# Side-chain swaps in a minibinder against a Microbacteriaceae helix-turn-helix domain protein

The binder covered a largely helical surface of its target, a helix-turn-helix domain protein from Microbacteriaceae. That surface combined nonpolar methionines and leucines with charged side chains and accessible backbone groups. All structures and outcomes below were predicted by computer, and none was tested experimentally.

Target sequence: MVTRRSPARSRMLVELGANIARWRKLQGLSASQLAERAHVTRDTLRGIETGTGAPRMDSLLAVLNSLGLANTVIASTDPWNSTAGRALMDEQIGIAGQVGHTPNPAAQPNQPSAADRK

Starting binder sequence: SRKSRAELDAILDTALEAIESSPDGAVAALRILRDNGDDDDPDYYLFSTFLVMLYINRREAAARS

Co-folded model of the target and the binder:
Amino acid sequence: MVTRRSPARSRMLVELGANIARWRKLQGLSASQLAERAHVTRDTLRGIETGTGAPRMDSLLAVLNSLGLANTVIASTDPWNSTAGRALMDEQIGIAGQVGHTPNPAAQPNQPSAADRK
Amino acid sequence: SRKSRAELDAILDTALEAIESSPDGAVAALRILRDNGDDDDPDYYLFSTFLVMLYINRREAAARS
């Protein structure tokens, strides 16, 4: 397949990156400061913030965690917190048991900052 | 690795398109990722699952509004 980035993937990455850049600026951090905190290069952070990169998952999570966003983002991907995710588990697709059926500390409501325990 | 970067991108894009194509697309998308997982590139598989789940949850939030 000739690879033009799909509209859905591009939209998701651009929005995620833009939100990361907004949070960095709201916290008063330069790009250099965030890159240093997250242990990523300036080029890697630029690719993340513009939505044009293909970052390693470790790098993306380090950036999110450095901004205090990791818990919120992780919770939004937990199938136990999703109507569609619960429906999929009830249909016995097995995806939740494979990738996220075990309790995730970040998915427990009202738990004080599970991300701080990393 | 057994799959090229372009093949991995195509699998992800197919899964994301499935979500947009029908109300049952979330199940199809997750099956596509599972059936095409690559032990030689588990970071890309994790990234793909992460992005697909974010998309599913974003669609659900928009539908509730």
């Amino acid at each position: 397949m000739v690879t033009r980035r799909s509209p859905a993937r591009s939209r998701m990455l651009v929005e995620l990156g833009a939100n990361i850049a907004r949070w960095r600026k709201l916290q008063g951090l330069s790009a250099s400061q965030l890159a240093e905190r997250a242990h990523v290069t300036r080029d890697t952070l630029r690719g993340i913030e513009t939505g044009t990169g293909a970052p390693r998952m470790d790098s993306l999570l380090a950036v999110l965690n450095s901004l205090g966003l990791a818990n919120t983002v992780i919770a939004s991907t937990d199938p136990w917190n999703s109507t569609a995710g619960r429906a999929l588990m009830d249909e016995q697709i097995g995806i939740a048991g494979q990738v996220g059926h075990t309790p995730n500390p970040a998915a427990q409501p009202n738990q004080p900052s599970a991300a701080d325990r990393k | 690795s057994r799959k090229s970067r372009a093949e991995l991108d195509a699998i992800l894009d197919t899964a994301l398109e499935a979500i947009e194509s029908s109300p049952d697309g979330a199940v199809a998308a997750l099956r596509i990722l599972r059936d095409n997982g690559d032990d030689d590139d588990p970071d890309y598989y994790l990234f793909s699952t992460f992005l697909v789940m974010l998309y599913i949850n974003r669609r659900e939030a928009a539908a509730r509004s």

In the 65-residue binder, helix 1 lay against target Arg9 and its neighbors, helix 2 touched target Leu88, and helix 3 ran across target Met12, Met57 and Thr77. Each mutant was built from and compared with the working design, the best sequence up to that point. Residues belong to the binder unless marked as the target's.

## Arg5 to Trp, Arg34 to Leu, Asn57 to Asp, Arg58 to His

Modeling suggested that these swaps loosened binding relative to the starting design. On helix 3, Asn57 had hydrogen-bonded to the backbone of target Ser76, and Arg58 had formed a salt bridge with target Glu15. The mutant could not be placed reliably, perhaps because aspartate lacks the amide's hydrogen-bond donor and histidine is mostly uncharged.

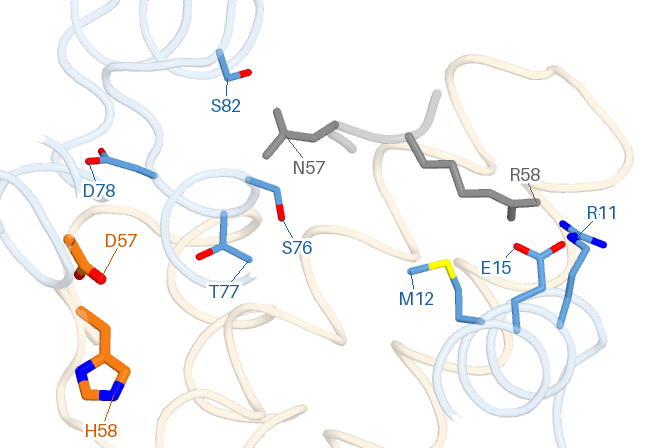
Asn57 to Asp and Arg58 to His, overlaid on the earlier pose near target Glu15 and Ser76, with old side chains gray, new ones orange and target residues blue. Throughout, dashed lines are the polar contacts of just the one model drawn; some don't hold up in repeat predictions, and the text doesn't count them.

## Arg31 to Lys

This mutant, modeled with the target, seemed to bind about as well as the working design and was not kept. Arg31, on helix 2, had no consistent partner, whereas lysine lay against target Leu88 and paired with target Glu91. The added contacts brought no evident benefit.

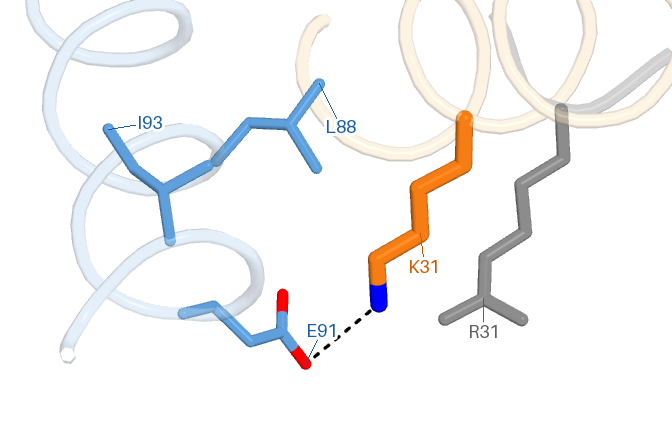
Arg31 to Lys beside target Leu88 and Glu91.

## Asp13 to Asn, Asp43 to Asn, Asn57 to Ser, Glu60 to Trp

Predicted affinity after these swaps turned out lower. Asp13 had formed a salt bridge with target Arg9, while Asp43, Asn57 and Glu60 had hydrogen-bonded helix 3 to the target's backbone. Removing the carboxylates may have undermined these polar anchors, although no dependable pose emerged to show it.

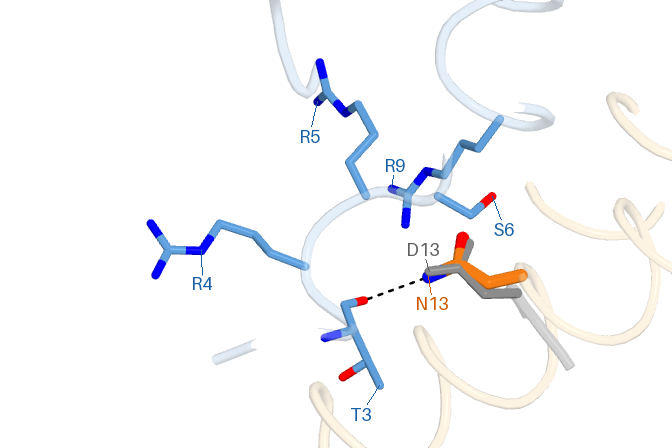
Asp13 to Asn near target Ser6 and Arg9.

## Asp13 to Ile, Asp43 to Tyr, Leu54 to Pro

The computed complex pointed to looser binding for this combination. Its geometry was uncertain, but isoleucine could not reproduce the polar links from Asp13 to target Ser6 and Arg9. Leu54 had only grazed the target, yet proline there could have distorted helix 3.

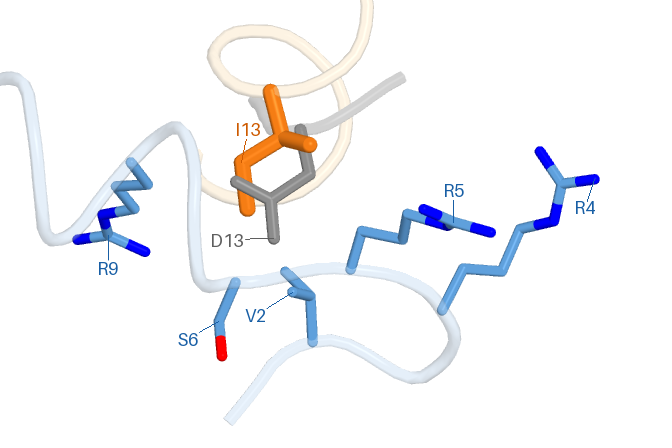
Asp13 to Ile near target Arg5, Ser6 and Arg9.

## Leu51 to Ile, Tyr55 to Trp, Arg58 to Tyr

As modeled, this mutant was seemingly a weaker binder. Along helix 3, Leu51 had rested on target Leu13, Tyr55 had covered target Met12, and Arg58 had paired with target Glu15. Lost charge or altered packing may have been responsible, but the new contacts could not be assigned.

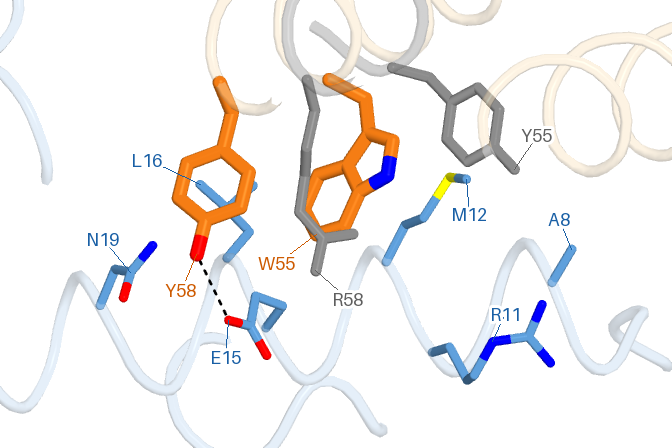
Tyr55 to Trp and Arg58 to Tyr near target Met12 and Glu15.

## Asp38 to Gly, Leu46 to Tyr, Leu51 to Ile, Arg58 to Tyr

Computed affinity fell following these swaps. The positive charge facing target Glu15 was again removed, and a bulky ring replaced Leu46, which had nestled against target Met57. The mutant had no trustworthy pose, and no single swap could be blamed.

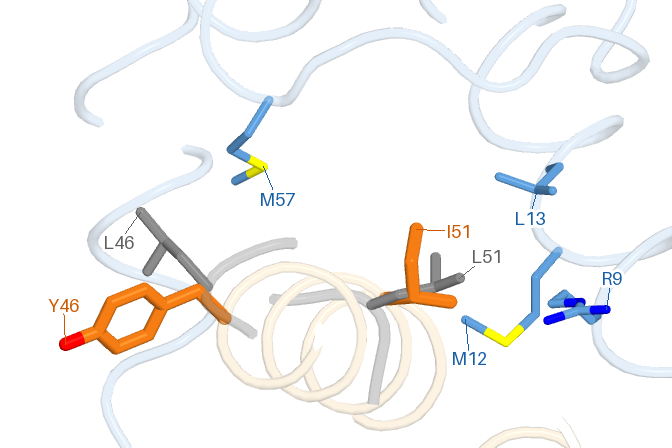
Leu51 to Ile and Leu46 to Tyr near target Leu13 and Met57.

## Leu30 to Tyr, Arg34 to Leu, Ile56 to Leu, Arg58 to Pro

The prediction indicated that this set weakened binding. Leu30 had contacted target Leu88, while Arg34 and Ile56 had been peripheral. The binding mode was unresolved, but proline at position 58 gave up the charge pairing with target Glu15 and plausibly disturbed helix 3.

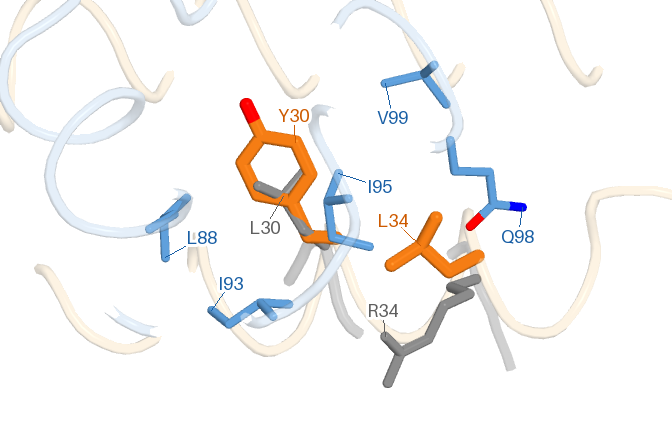
Leu30 to Tyr and Arg34 to Leu, overlaid on the earlier pose near target Leu88 and Ile95.

## Tyr55 to Leu, Arg58 to Lys, Arg59 to Lys

Modeled in complex, this mutant appeared to be a stronger binder, and it replaced the starting sequence as the working design. Leu55 still covered target Met12, Lys58 preserved the salt bridge to target Glu15, and position 59 remained without a steady partner. On helix 1, Leu16 now also reached target Met12. The smaller residue at position 55 may have allowed closer packing around that methionine, although no swap was tested separately.

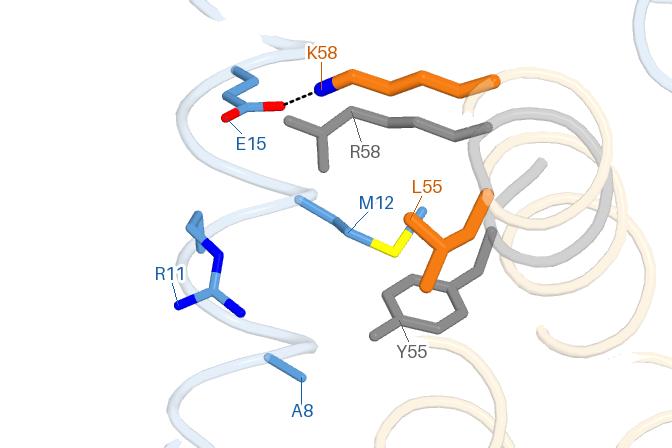
Tyr55 to Leu and Arg58 to Lys near target Met12 and Glu15.

## Tyr45 to Leu, Phe50 to Trp, Met53 to Glu

Predicted affinity with these swaps was far lower. Phe50 had occupied a mostly nonpolar patch formed by target Leu16, Met57, Leu60, Val73 and Thr77, and Met53 had leaned on the same threonine. No reliable pose was found. Tryptophan may have been too large, or glutamate too costly to bury.

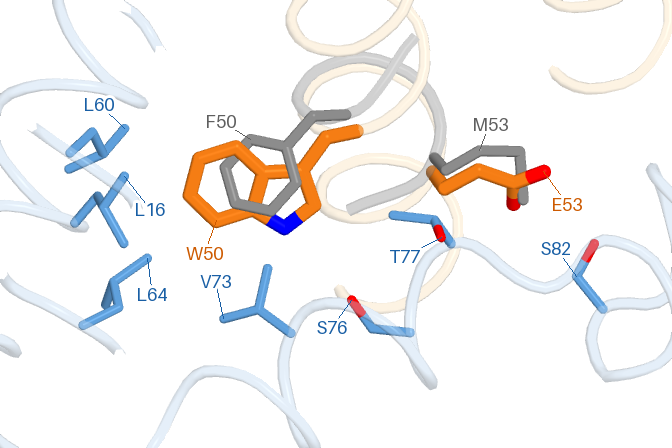
Phe50 to Trp and Met53 to Glu near target Leu60, Val73 and Thr77.

## Phe50 to Leu

The modeled complex suggested that Phe50 to Leu tightened binding, and it was carried forward. Where the ring had packed closely, leucine only brushed target Met57, Leu60, Val73 and Thr77, so the contacts did not explain the gain. A smaller side chain possibly let helix 3 settle more comfortably.

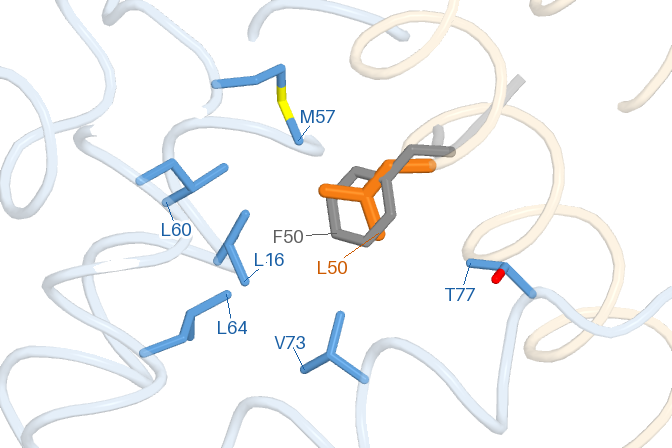
Phe50 to Leu among target Met57, Leu60, Val73 and Thr77.

## Leu46 to Phe

This mutant was, in the model, a far weaker binder. Leucine had fitted against target Met57, but phenylalanine scarcely met it, and a new hydrogen bond from Asp13 to the backbone of target Ser6 did not compensate. A rigid ring probably suited this helix 3 site poorly, consistent with the earlier mutant carrying tyrosine here.

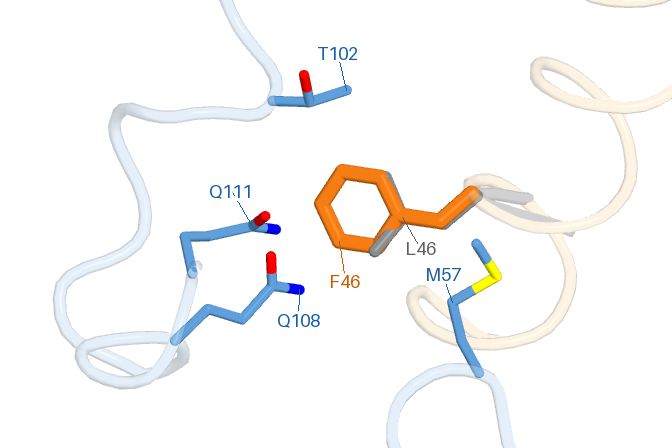
Leu46 to Phe near target Met57, with the old binder overlaid on the new pose.

## Leu16 to Tyr, Leu54 to Pro, Leu55 to Glu

Computed affinity dropped sharply after these swaps. Leu16 and Leu55 had both packed against target Met12, and Leu16 also against target Ala8 and Arg9. The mutant's placement was uncertain. Added bulk, a charge beside the methionine and a proline within helix 3 were all plausible causes.

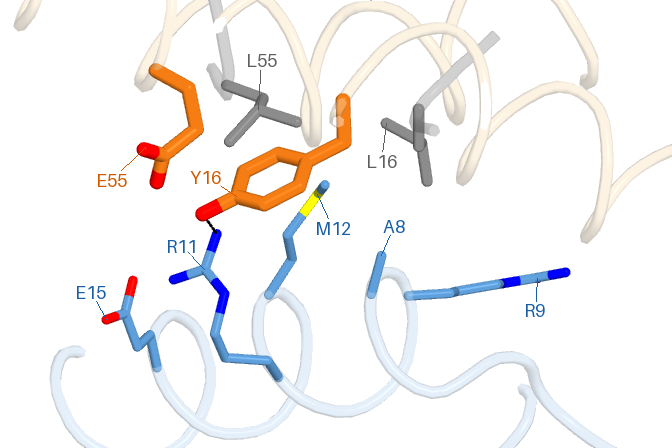
Leu16 to Tyr and Leu55 to Glu near target Ala8, Arg9 and Met12.

## Ala10 to Tyr, Glu20 to Gln, Leu30 to Val, Asp43 to Tyr

Modeling indicated that this combination greatly loosened binding. Glu20 had paired with target Arg11, Leu30 had lain against target Ala84 and Leu88, and Asp43 had hydrogen-bonded to the backbone of target Met57. Disturbing contacts on every helix at once may explain why no credible pose remained.

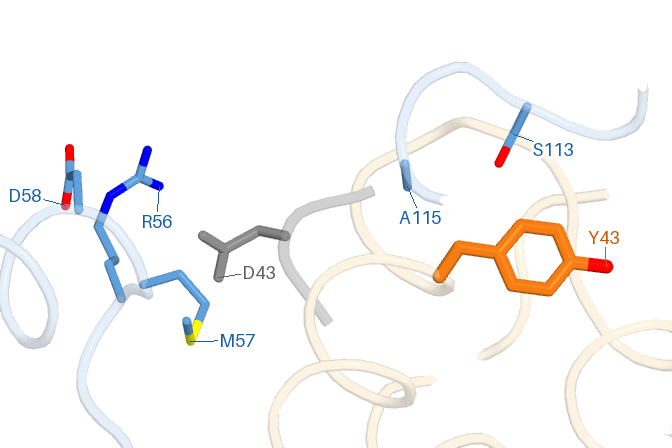
Asp43 to Tyr, overlaid on the earlier pose near target Arg56, Met57 and Asp58.

## Asp38 to Gly

The glycine mutant, modeled with the target, seemed a weaker binder. Neither residue at this loop position steadily touched the target, so contacts offered no explanation. Glycine may have made the loop before helix 3 too flexible.

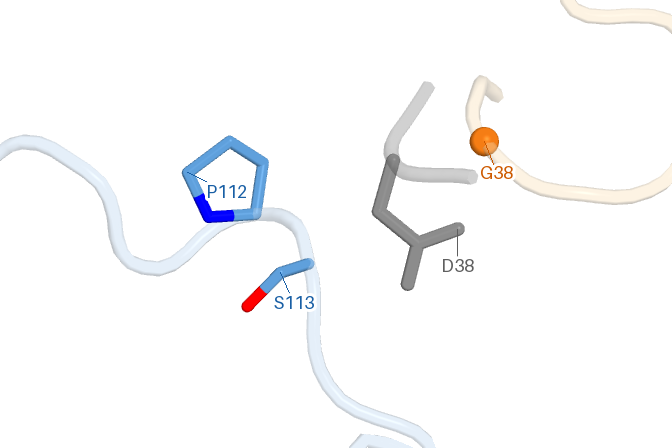
Asp38 to Gly with target Pro112 and Ser113.

## Ala28 to Glu, Arg31 to Lys, Asp41 to Asn, Thr49 to Ile

Predicted affinity following these swaps was higher, and all four entered the working design. Ile49 packed against target Thr77, where threonine had made no lasting contact. Lys31 kept the salt bridge to target Glu91 that Arg31 had by then acquired, and added contact with target Leu88. Positions 28 and 41 still had no steady partners.

Elsewhere, Arg34 gained a hydrogen bond to target Gln92 and Phe47 reached target Arg9, while Leu51 left target Leu13 and Glu60 lost its hydrogen bond to target Ser82. Since Arg31 to Lys alone had earlier made little difference, the gain may have depended on its companions or on the changed background.

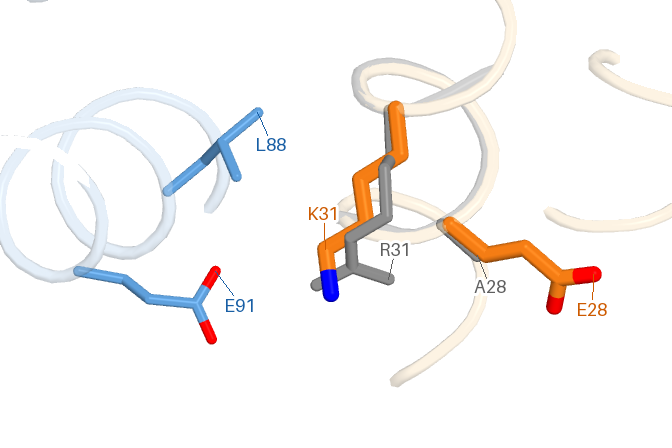
Arg31 to Lys and Ala28 to Glu with target Leu88 and Glu91.

## Leu51 to Ile, Met53 to Val, Ile56 to Phe, Ala61 to Tyr

The model suggested that these swaps left binding far looser. Leu51 had contacted target Arg9 and Met12, and Met53 had spanned target Thr77 and Pro79. The mutant could not be positioned with confidence. Isoleucine and valine branch near the backbone and may have fitted these helical sites poorly.

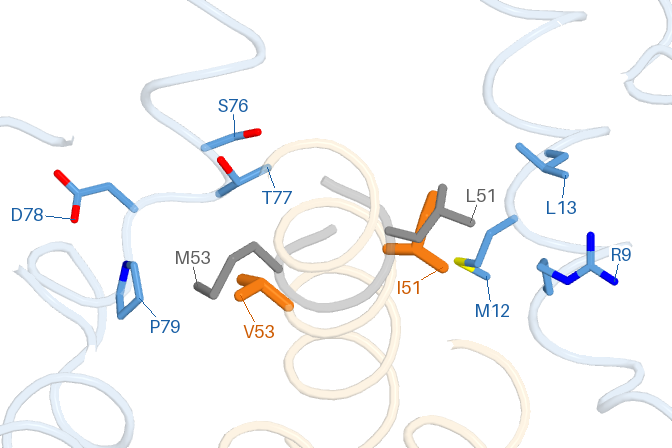
Met53 to Val and Leu51 to Ile near target Arg9, Met12, Thr77 and Pro79.

## The final design and the target's preferences

The best design carried Ala28 to Glu, Arg31 to Lys, Asp41 to Asn, Thr49 to Ile, Phe50 to Leu, Tyr55 to Leu, Arg58 to Lys and Arg59 to Lys. It was predicted to bind far better than the start, with a confidently modeled interface.

Final binder sequence: SRKSRAELDAILDTALEAIESSPDGAVEALKILRDNGDDDNPDYYLFSILLVMLLINKKEAAARS

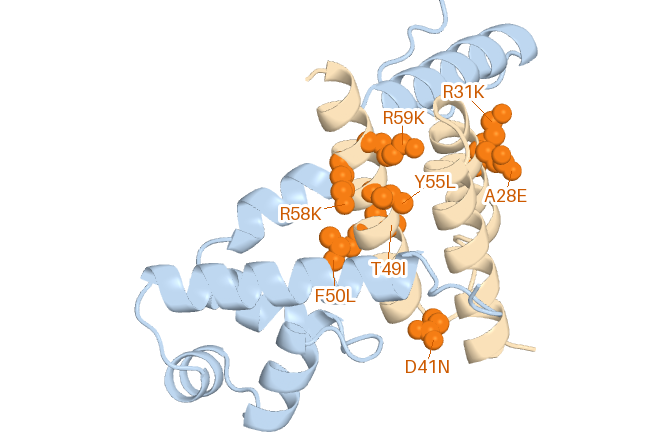
The final complex, with the target pale blue, the binder pale orange and side chains differing from the start as orange spheres.

The predictions favored a largely aliphatic binding face: Leu16, Leu51 and Leu55 around target Met12, Leu46 and the aromatic Phe47 against target Met57, and Ile49, Leu50 and Met53 over target Thr77. Single swaps supported leucine over phenylalanine at positions 46 and 50, whereas most other preferences were inferred from combined swaps or retained contacts.

Around that face, the favored designs set acidic Asp13 and Glu20 opposite target Arg9 and Arg11, and basic residues at positions 31 and 58 opposite target Glu91 and Glu15. Asp43, Asn57 and Glu60 hydrogen-bonded to the target's backbone. The predictions disfavored glycine at position 38, along with combinations that removed these polar partners, added charge or larger rings to the nonpolar face, or put proline in helix 3.